Editing a helical minibinder against a DUF982 domain-containing protein

The target, a DUF982 domain-containing protein from the Rhizobium/Agrobacterium group: MSKSWKNPVLISIGEPPVETVIDSVQAASWAMIEDWPLDEGPALDKALHACTGVIEGKRKSEDARAAFVAAAEEAGILVRA

The starting binder: QETAVERRERLMAKLMLLLFRQELSDFLERVAAEEAEEAEGAAEALEELEALIEYMMFRIERMIRRMREMRRRQREARRRRLRRRRRR

Predicted complex (target, then binder):
Amino acid sequence: MSKSWKNPVLISIGEPPVETVIDSVQAASWAMIEDWPLDEGPALDKALHACTGVIEGKRKSEDARAAFVAAAEEAGILVRA
Amino acid sequence: QETAVERRERLMAKLMLLLFRQELSDFLERVAAEEAEEAEGAAEALEELEALIEYMMFRIERMIRRMREMRRRQREARRRRLRRRRRR
């Protein structure tokens, strides 16, 4: 089971772009899978690995949050961390 | 050697499978926690399972389309580079 992050992340995604609250590893994972504007990138790779690690029980949820924020910055879609 | 796009595809696929596994596990825990001794409860659980399967199939289709789009963009970028070289 996943836990909600204490501090949600706000990003702008979709067509048309909509400000979307991302409050969990699951929500972050789906955003990167389905709605990400970049096809690839090093921060995106790290965020995908971090989310995978959390779901596998090998990493802390807050590590995935930090990696996700970096990926959103890389993609130019970060509204508020 | 794996390209960046191929790596992204592999990571996306693995993550999606883990997400589905977690959703199935959560569903099974809920069913087990409920006293599903009644026929109505069993029918309701079946309907929820069918909806979950349809949801999973929809997301798989979306991912396949996104992967095709990523590969198409990669091909277009390669063609643009080749055209620029030939003009030189």
């Amino acid at each position: 089971m996943s836990k909600s992050w204490k501090n949600p992340v706000l990003i702008s995604i979709g067509e048309p772009p909509v400000e979307t609250v991302i409050d969990s590893v699951q929500a972050a994972s789906w955003a990167m899978i389905e709605d990400w504007p970049l096809d690839e990138g090093p921060a995106l790779d790290k965020a995908l690995h971090a989310c995978t690690g959390v779901i596998e029980g090998k990493r802390k949820s807050e590590d995935a949050r930090a990696a996700f924020v970096a990926a959103a910055e890389e993609a130019g879609i970060l509204v508020r961390a | 050697q794996e390209t960046a796009v191929e790596r992204r595809e592999r990571l996306m696929a693995k993550l999606m499978l883990l997400l589905f596994r977690q959703e199935l596990s959560d569903f099974l825990e809920r069913v087990a926690a409920e006293e599903a001794e009644e026929a109505e409860g069993a029918a309701e659980a079946l309907e929820e399972l069918e909806a979950l399967i349809e949801y999973m199939m929809f997301r798989i289709e979306r991912m396949i389309r996104r992967m095709r789009e990523m590969r198409r963009r990669q091909r277009e970028a390669r063609r643009r580079r080749l055209r620029r070289r030939r003009r030189r």

The binder's first helix lay across a largely hydrophobic helical surface of the target, including Trp30, Ile33, Leu48 and Ile55. Its second helix faced an acidic stretch running from target Glu34 into the loop bearing Asp35 and Asp39. All structures and effects on binding were computed, and none was tested experimentally. Each variant was compared with the parent sequence, the best design up to that point.

The first variant was p.Leu11Glu+p.Leu15Val. Binder Leu11 had touched target Asp45, Leu48 and His49, and Leu15 had lain against Ser29, Ile33, Cys51 and Thr52. The variant was predicted to bind about as well as the parent sequence, which was kept. Glu11 hydrogen-bonded to His49, perhaps offsetting lost packing, while Val15 reached only Ile33.

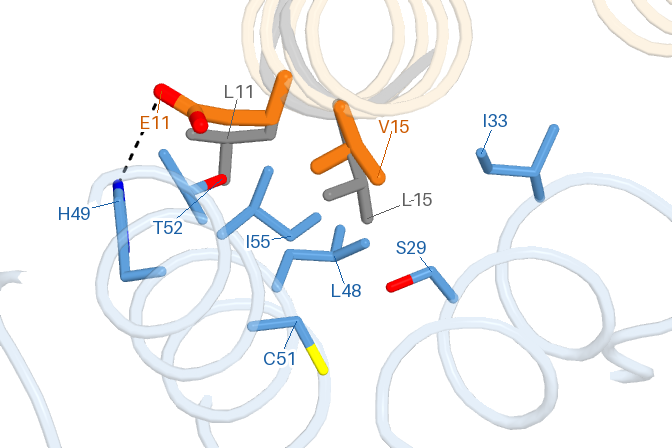
p.Leu11Glu+p.Leu15Val near target Ile33, Leu48, His49 and Thr52, with old side chains gray, new ones orange and target residues blue. Each close-up shows one of several predicted models, with close polar atoms joined by dashes; the description keeps to bonds found in a majority of the models.

In the second helix, p.Arg62Tyr replaced an arginine paired with target Glu34 and Asp35. The model marked this as probably a worse binder. Tyr62 hydrogen-bonded to the Glu34 backbone, apparently a poor exchange for salt bridges.

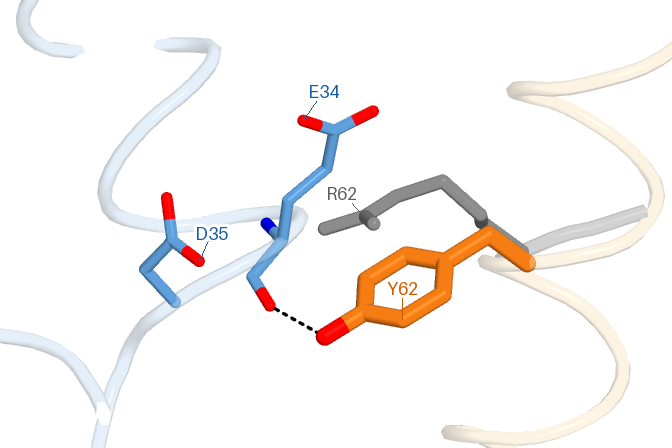
p.Arg62Tyr beside target Glu34 and Asp35.

Binder Arg59 rested on target Trp30 and formed a salt bridge with Glu34. With p.Arg59Tyr, the target was expected to be held more weakly. Tyr59 could not be placed reliably, so lost charge pairing was only a plausible explanation.

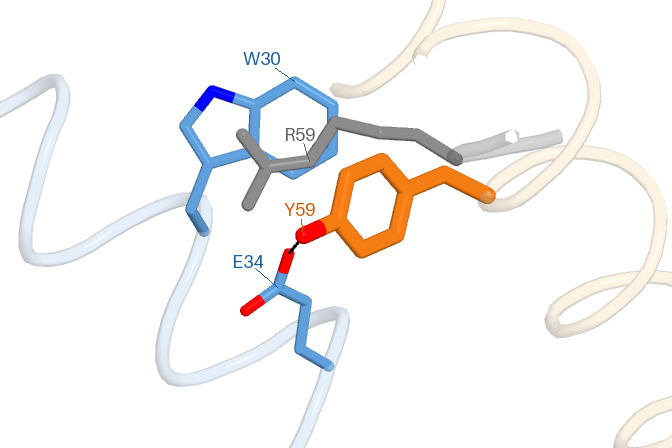
p.Arg59Tyr beside target Trp30 and Glu34.

Next came p.Leu18Ala+p.Arg66Lys. Binder Leu18 had touched target Thr52 and Glu56, and Arg66 had hydrogen-bonded to the backbone of Glu34 and Trp36. According to the prediction, the pair made the binder better at holding the target, and this became the parent sequence. Ala18 met Ile55, Lys66 kept the Trp36 bond, and binder Lys14 lost its contacts with Thr52 and Glu56. Shorter side chains may have let the helices settle differently, but neither edit could be credited alone.

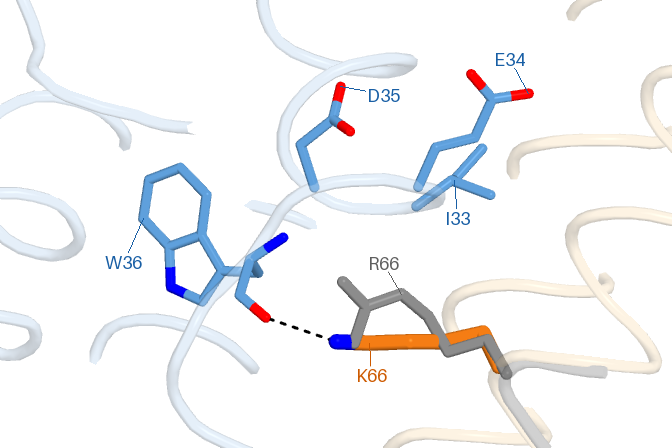
p.Arg66Lys beside target Ile33, Glu34, Asp35 and Trp36.

p.Ala18Gly removed the methyl group resting on target Ile55. Its computed effect on binding was about neutral, and alanine stayed. Gly18 only grazed Ile55, suggesting that this contact contributed little.

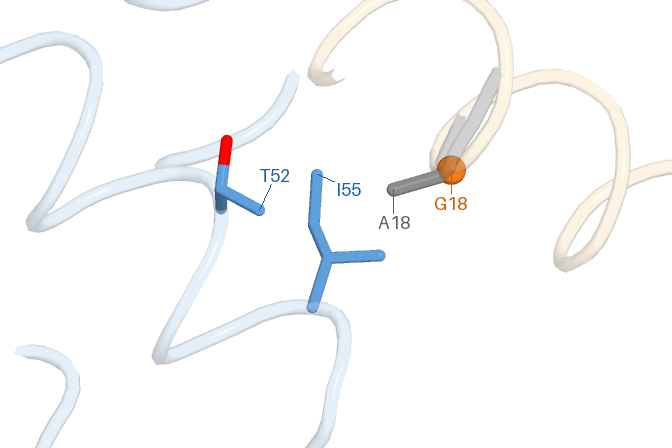
p.Ala18Gly near target Thr52 and Ile55.

p.Arg59Val replaced the arginine spanning target Trp30 and Glu34. This variant was predicted to bind far worse than the parent sequence. Val59 still touched Trp30, but the salt bridge disappeared, as did binder Lys66's bond to Trp36. Hydrophobic contact alone seemed insufficient here.

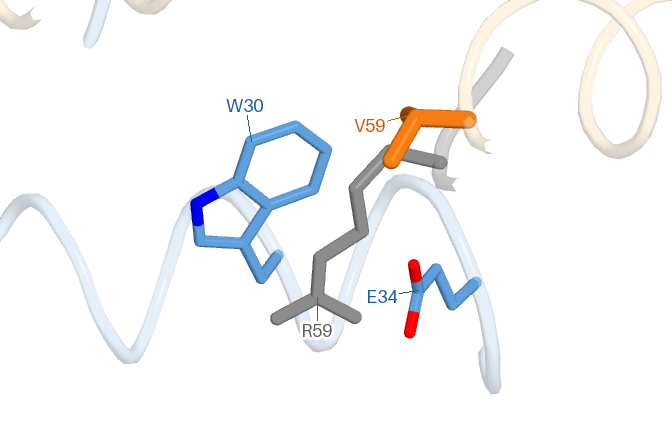
p.Arg59Val beside target Trp30 and Glu34.

p.Lys66Ala+p.Met70Asn changed the lysine bonded to the target's Trp36 backbone and the methionine lying against Asp39. The modeled verdict was probably a worse binder. Ala66 scarcely reached Ile33 and Glu34, and although Asn70 still met Asp39, binder Arg73 lost its salt bridge there. Together the edits likely loosened the grip on the loop.

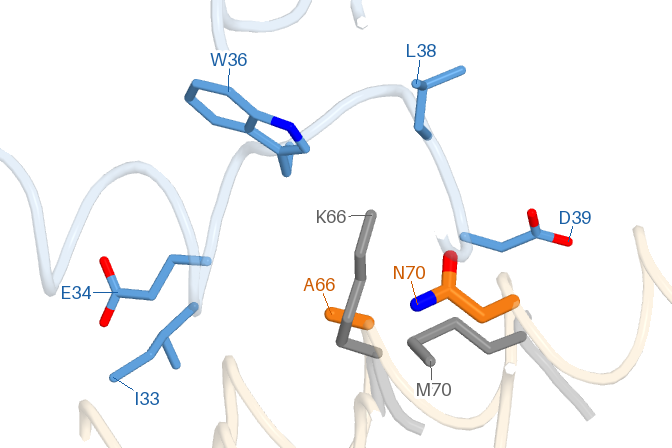
p.Lys66Ala+p.Met70Asn near target Glu34, Trp36 and Asp39.

In p.Arg7Lys+p.Arg8Tyr, the outgoing Arg7 had paired with target Asp45, and Arg8 had hydrogen-bonded to the backbone of Met32, Leu38 and Asp39. A weaker hold on the target was expected. Lys7 kept the salt bridge, while Tyr8 packed broadly from Asp39 to Leu48 and bonded to the Gly41 backbone. Losing the arginine's backbone bonds was the likelier cause, since a guanidinium can donate to several carbonyls at once, though neither edit was tried alone.

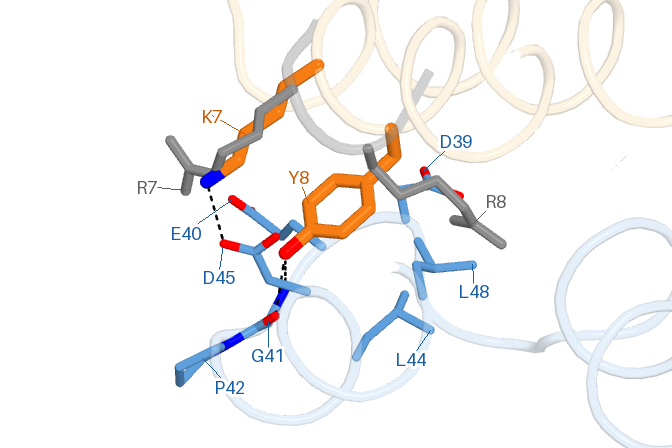
p.Arg7Lys+p.Arg8Tyr near target Asp39, Gly41, Leu44 and Asp45.

p.Arg59Ala cut back the side chain that reached target Trp30 and Glu34. By the prediction, it made the binder worse at holding the target. Ala59 touched only Trp30, again pointing to the missing salt bridge, though the contacts did not explain why valine had fared worse.

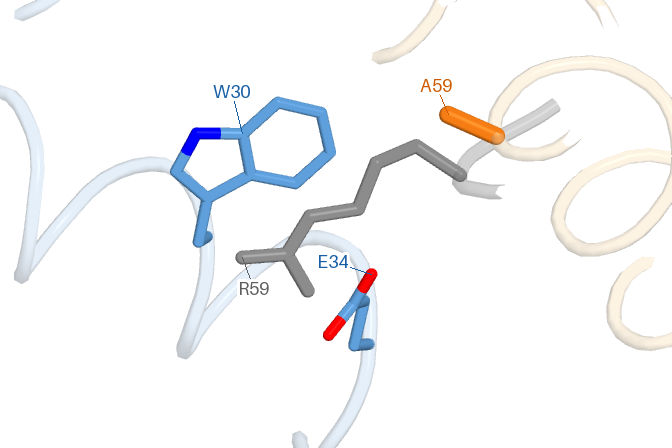
p.Arg59Ala beside target Trp30 and Glu34.

p.Leu15Met+p.Lys66His altered the leucine nestled among target Ser29, Ile33, Leu48, Cys51 and Thr52, and the lysine bonded to Trp36. The computed effect on binding was a large reduction. Neither new side chain had a dependable position, leaving the cause unresolved.

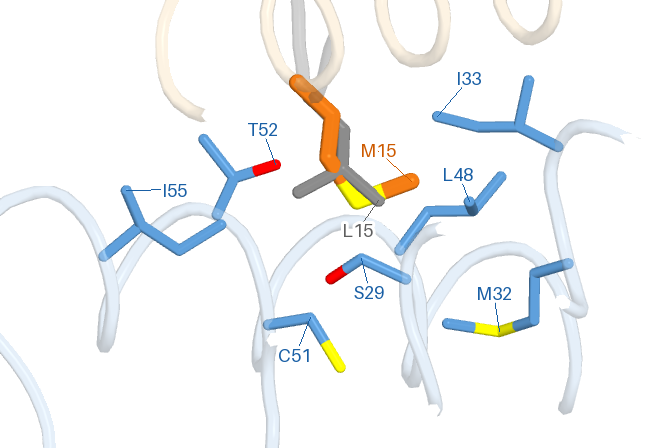
p.Leu15Met among target Ser29, Ile33, Leu48, Cys51 and Thr52.

p.Glu23Ser removed a glutamate that hydrogen-bonded to target Gln26 in the parent sequence. The variant was predicted to bind better and became the new parent sequence. Ser23 made no lasting contact, and binder Arg62 lost its pairing with Asp35, so the contacts did not explain the gain. Shedding a negative charge may have suited this acidic target.

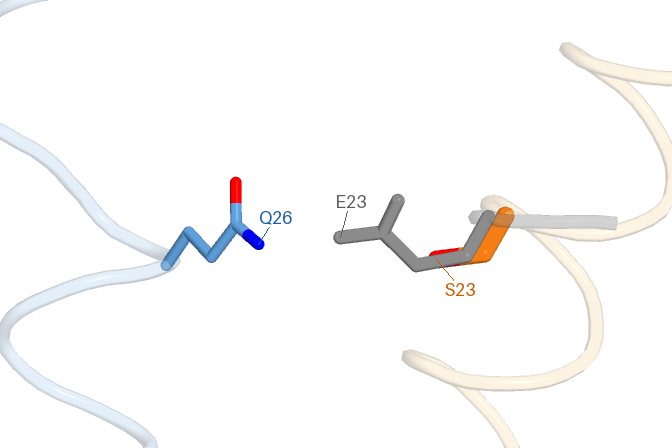
p.Glu23Ser near target Gln26.

Binder Met16 lay on target Trp30 and Ile33. The model rated p.Met16Phe as probably a neutral change, and methionine stayed. Phe16 touched only Trp30, while binder Phe20 lost that contact, so one ring may simply have stood in for the other.

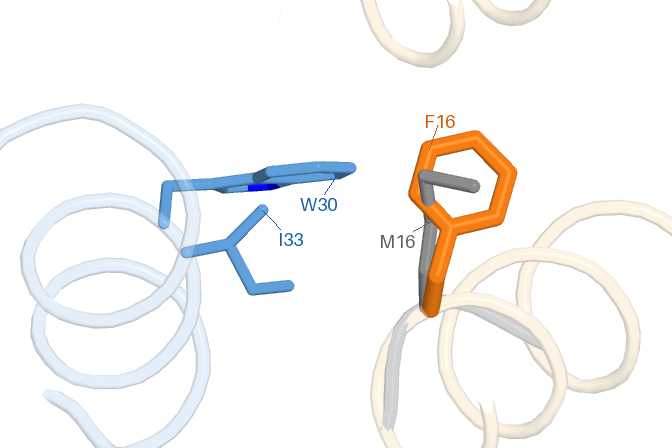
p.Met16Phe beside target Trp30 and Ile33.

p.Met12Leu+p.Arg21His changed a methionine touching target Ile33 and an arginine with no consistent partner. The target was expected to be held far more weakly. Leu12 kept Ile33 and added Leu48, His21 stayed unengaged, and binder Arg62 lost its packing on Glu34. These small shifts did not account for so large a drop.

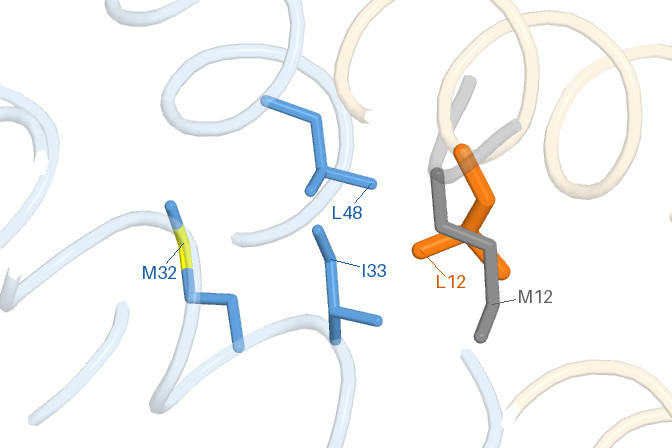
p.Met12Leu near target Met32, Ile33 and Leu48.

p.Arg73Leu replaced the arginine paired with target Asp39. The prediction had this binder worse at holding the target. Leu73 found no stable contact, suggesting that the acidic loop needed a charged partner here.

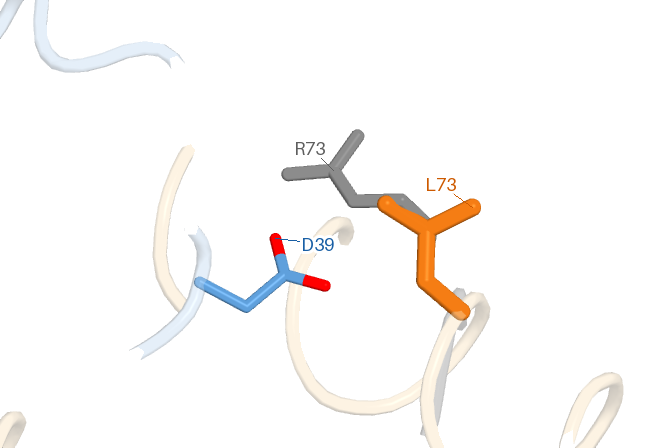
p.Arg73Leu near target Asp39.

Binder Met63 leaned on target Ile33. The computed effect of p.Met63Lys was a reduction in binding. Lys63 still touched Ile33 and bonded to its backbone, but binder Met16 lost Trp30. A charge beside this hydrophobic patch may have cost more than the bond returned.

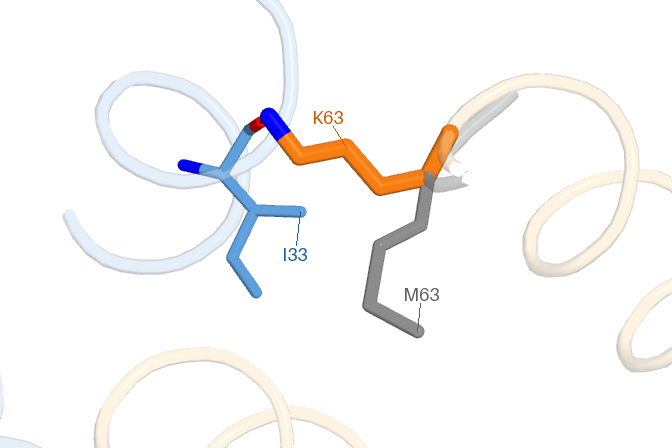
p.Met63Lys beside target Ile33.

p.Arg59Glu reversed the charge of the residue lying on target Trp30 and paired with Glu34. The variant was predicted to bind far worse than the parent sequence. Glu59 kept Trp30 but brought its carboxylate close to Glu34, probably turning attraction into repulsion, and binder Lys66 lost its bond to Trp36.

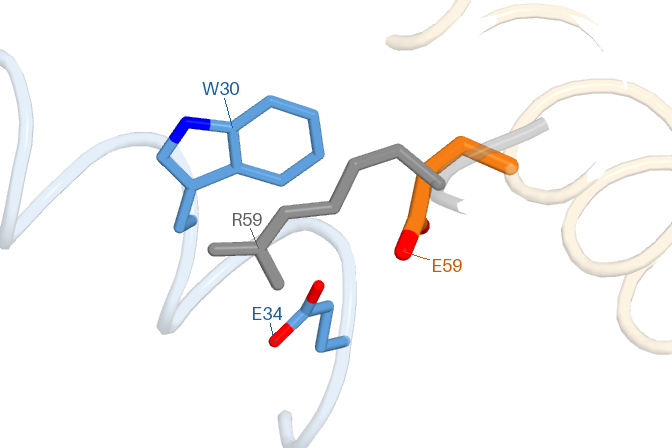
p.Arg59Glu beside target Trp30 and Glu34.

p.Leu11Val+p.Lys66Arg shortened the leucine touching target Asp45 and Leu48 and restored arginine opposite the Trp36 backbone. The model marked this as probably a much worse binder. Val11 met Leu48 and His49, and Arg66 bonded to the backbone of Ile33 and Trp36. The contacts offered no clear reason for the loss, and either edit could have been responsible.

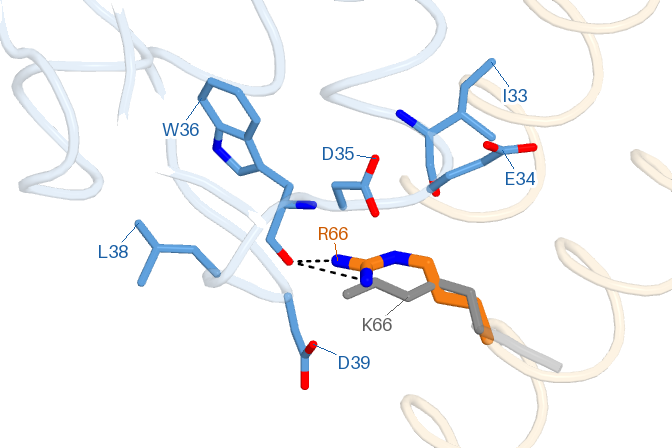
p.Lys66Arg beside the target stretch from Ile33 to Asp39.

p.Arg7Gly removed a side chain that lay against target Asp45 and formed a salt bridge with it. The target was expected to be held more tightly, and the edit was adopted. Gly7 made no persistent contact, and binder Arg8 lost its packing on Glu40. The salt bridge was apparently dispensable, but the contacts did not explain the gain.

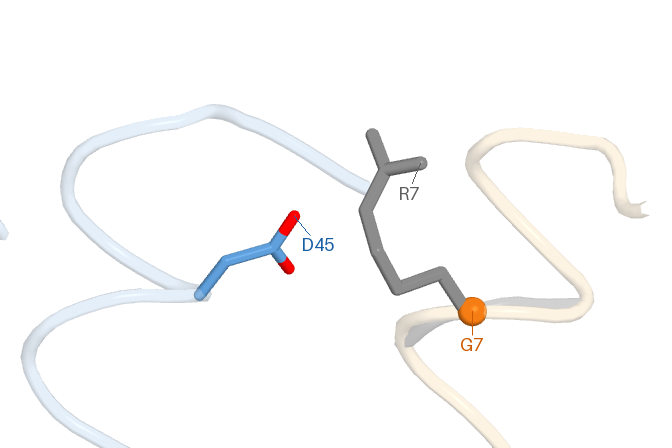
p.Arg7Gly near target Asp45.

The best design overall carried p.Arg7Gly+p.Leu18Ala+p.Glu23Ser+p.Arg66Lys. It was predicted to bind far better than the starting binder, with a confidently modeled interface.

Its sequence: QETAVEGRERLMAKLMLALFRQSLSDFLERVAAEEAEEAEGAAEALEELEALIEYMMFRIERMIRKMREMRRRQREARRRRLRRRRRR

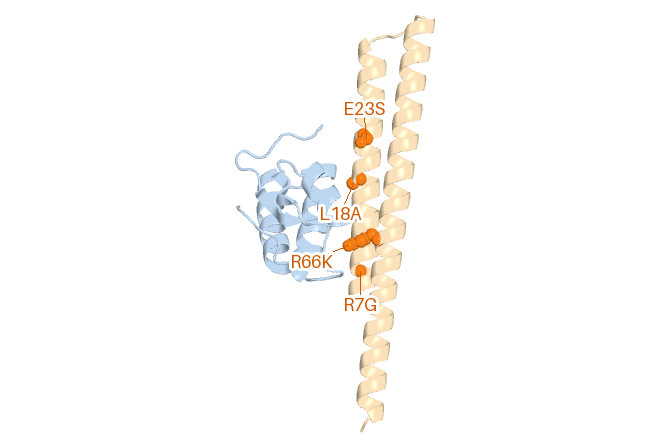
The final complex, with the target pale blue, the binder pale orange and side chains that differ from the start as orange spheres.

For this target, the predictions favored positive side chains along the acidic stretch. Binder Arg59 had the strongest support, pairing with target Glu34 while lying on Trp30, and tyrosine, valine, alanine and glutamate all fared worse there. Arg62 at Glu34 and Arg73 at Asp39 were also preferred to uncharged replacements. Arg8 and Lys66 donated hydrogen bonds to the target's backbone and looked worth keeping, although both were only changed alongside other edits.

Binder Leu11, Met12, Leu15, Met16, Leu19, Phe20 and Met63 covered the hydrophobic surface around target Trp30, Ile33 and Leu48. Some substitutions there were tolerated, including phenylalanine at 16, but lysine at 63 was disfavored. At positions 7, 18 and 23, the predictions favored or tolerated small, uncharged residues, even at the cost of a salt bridge or hydrogen bond. The changes to avoid were those that removed positive charge facing Glu34 and Asp39, set an acid beside Glu34, or placed a charge against Ile33.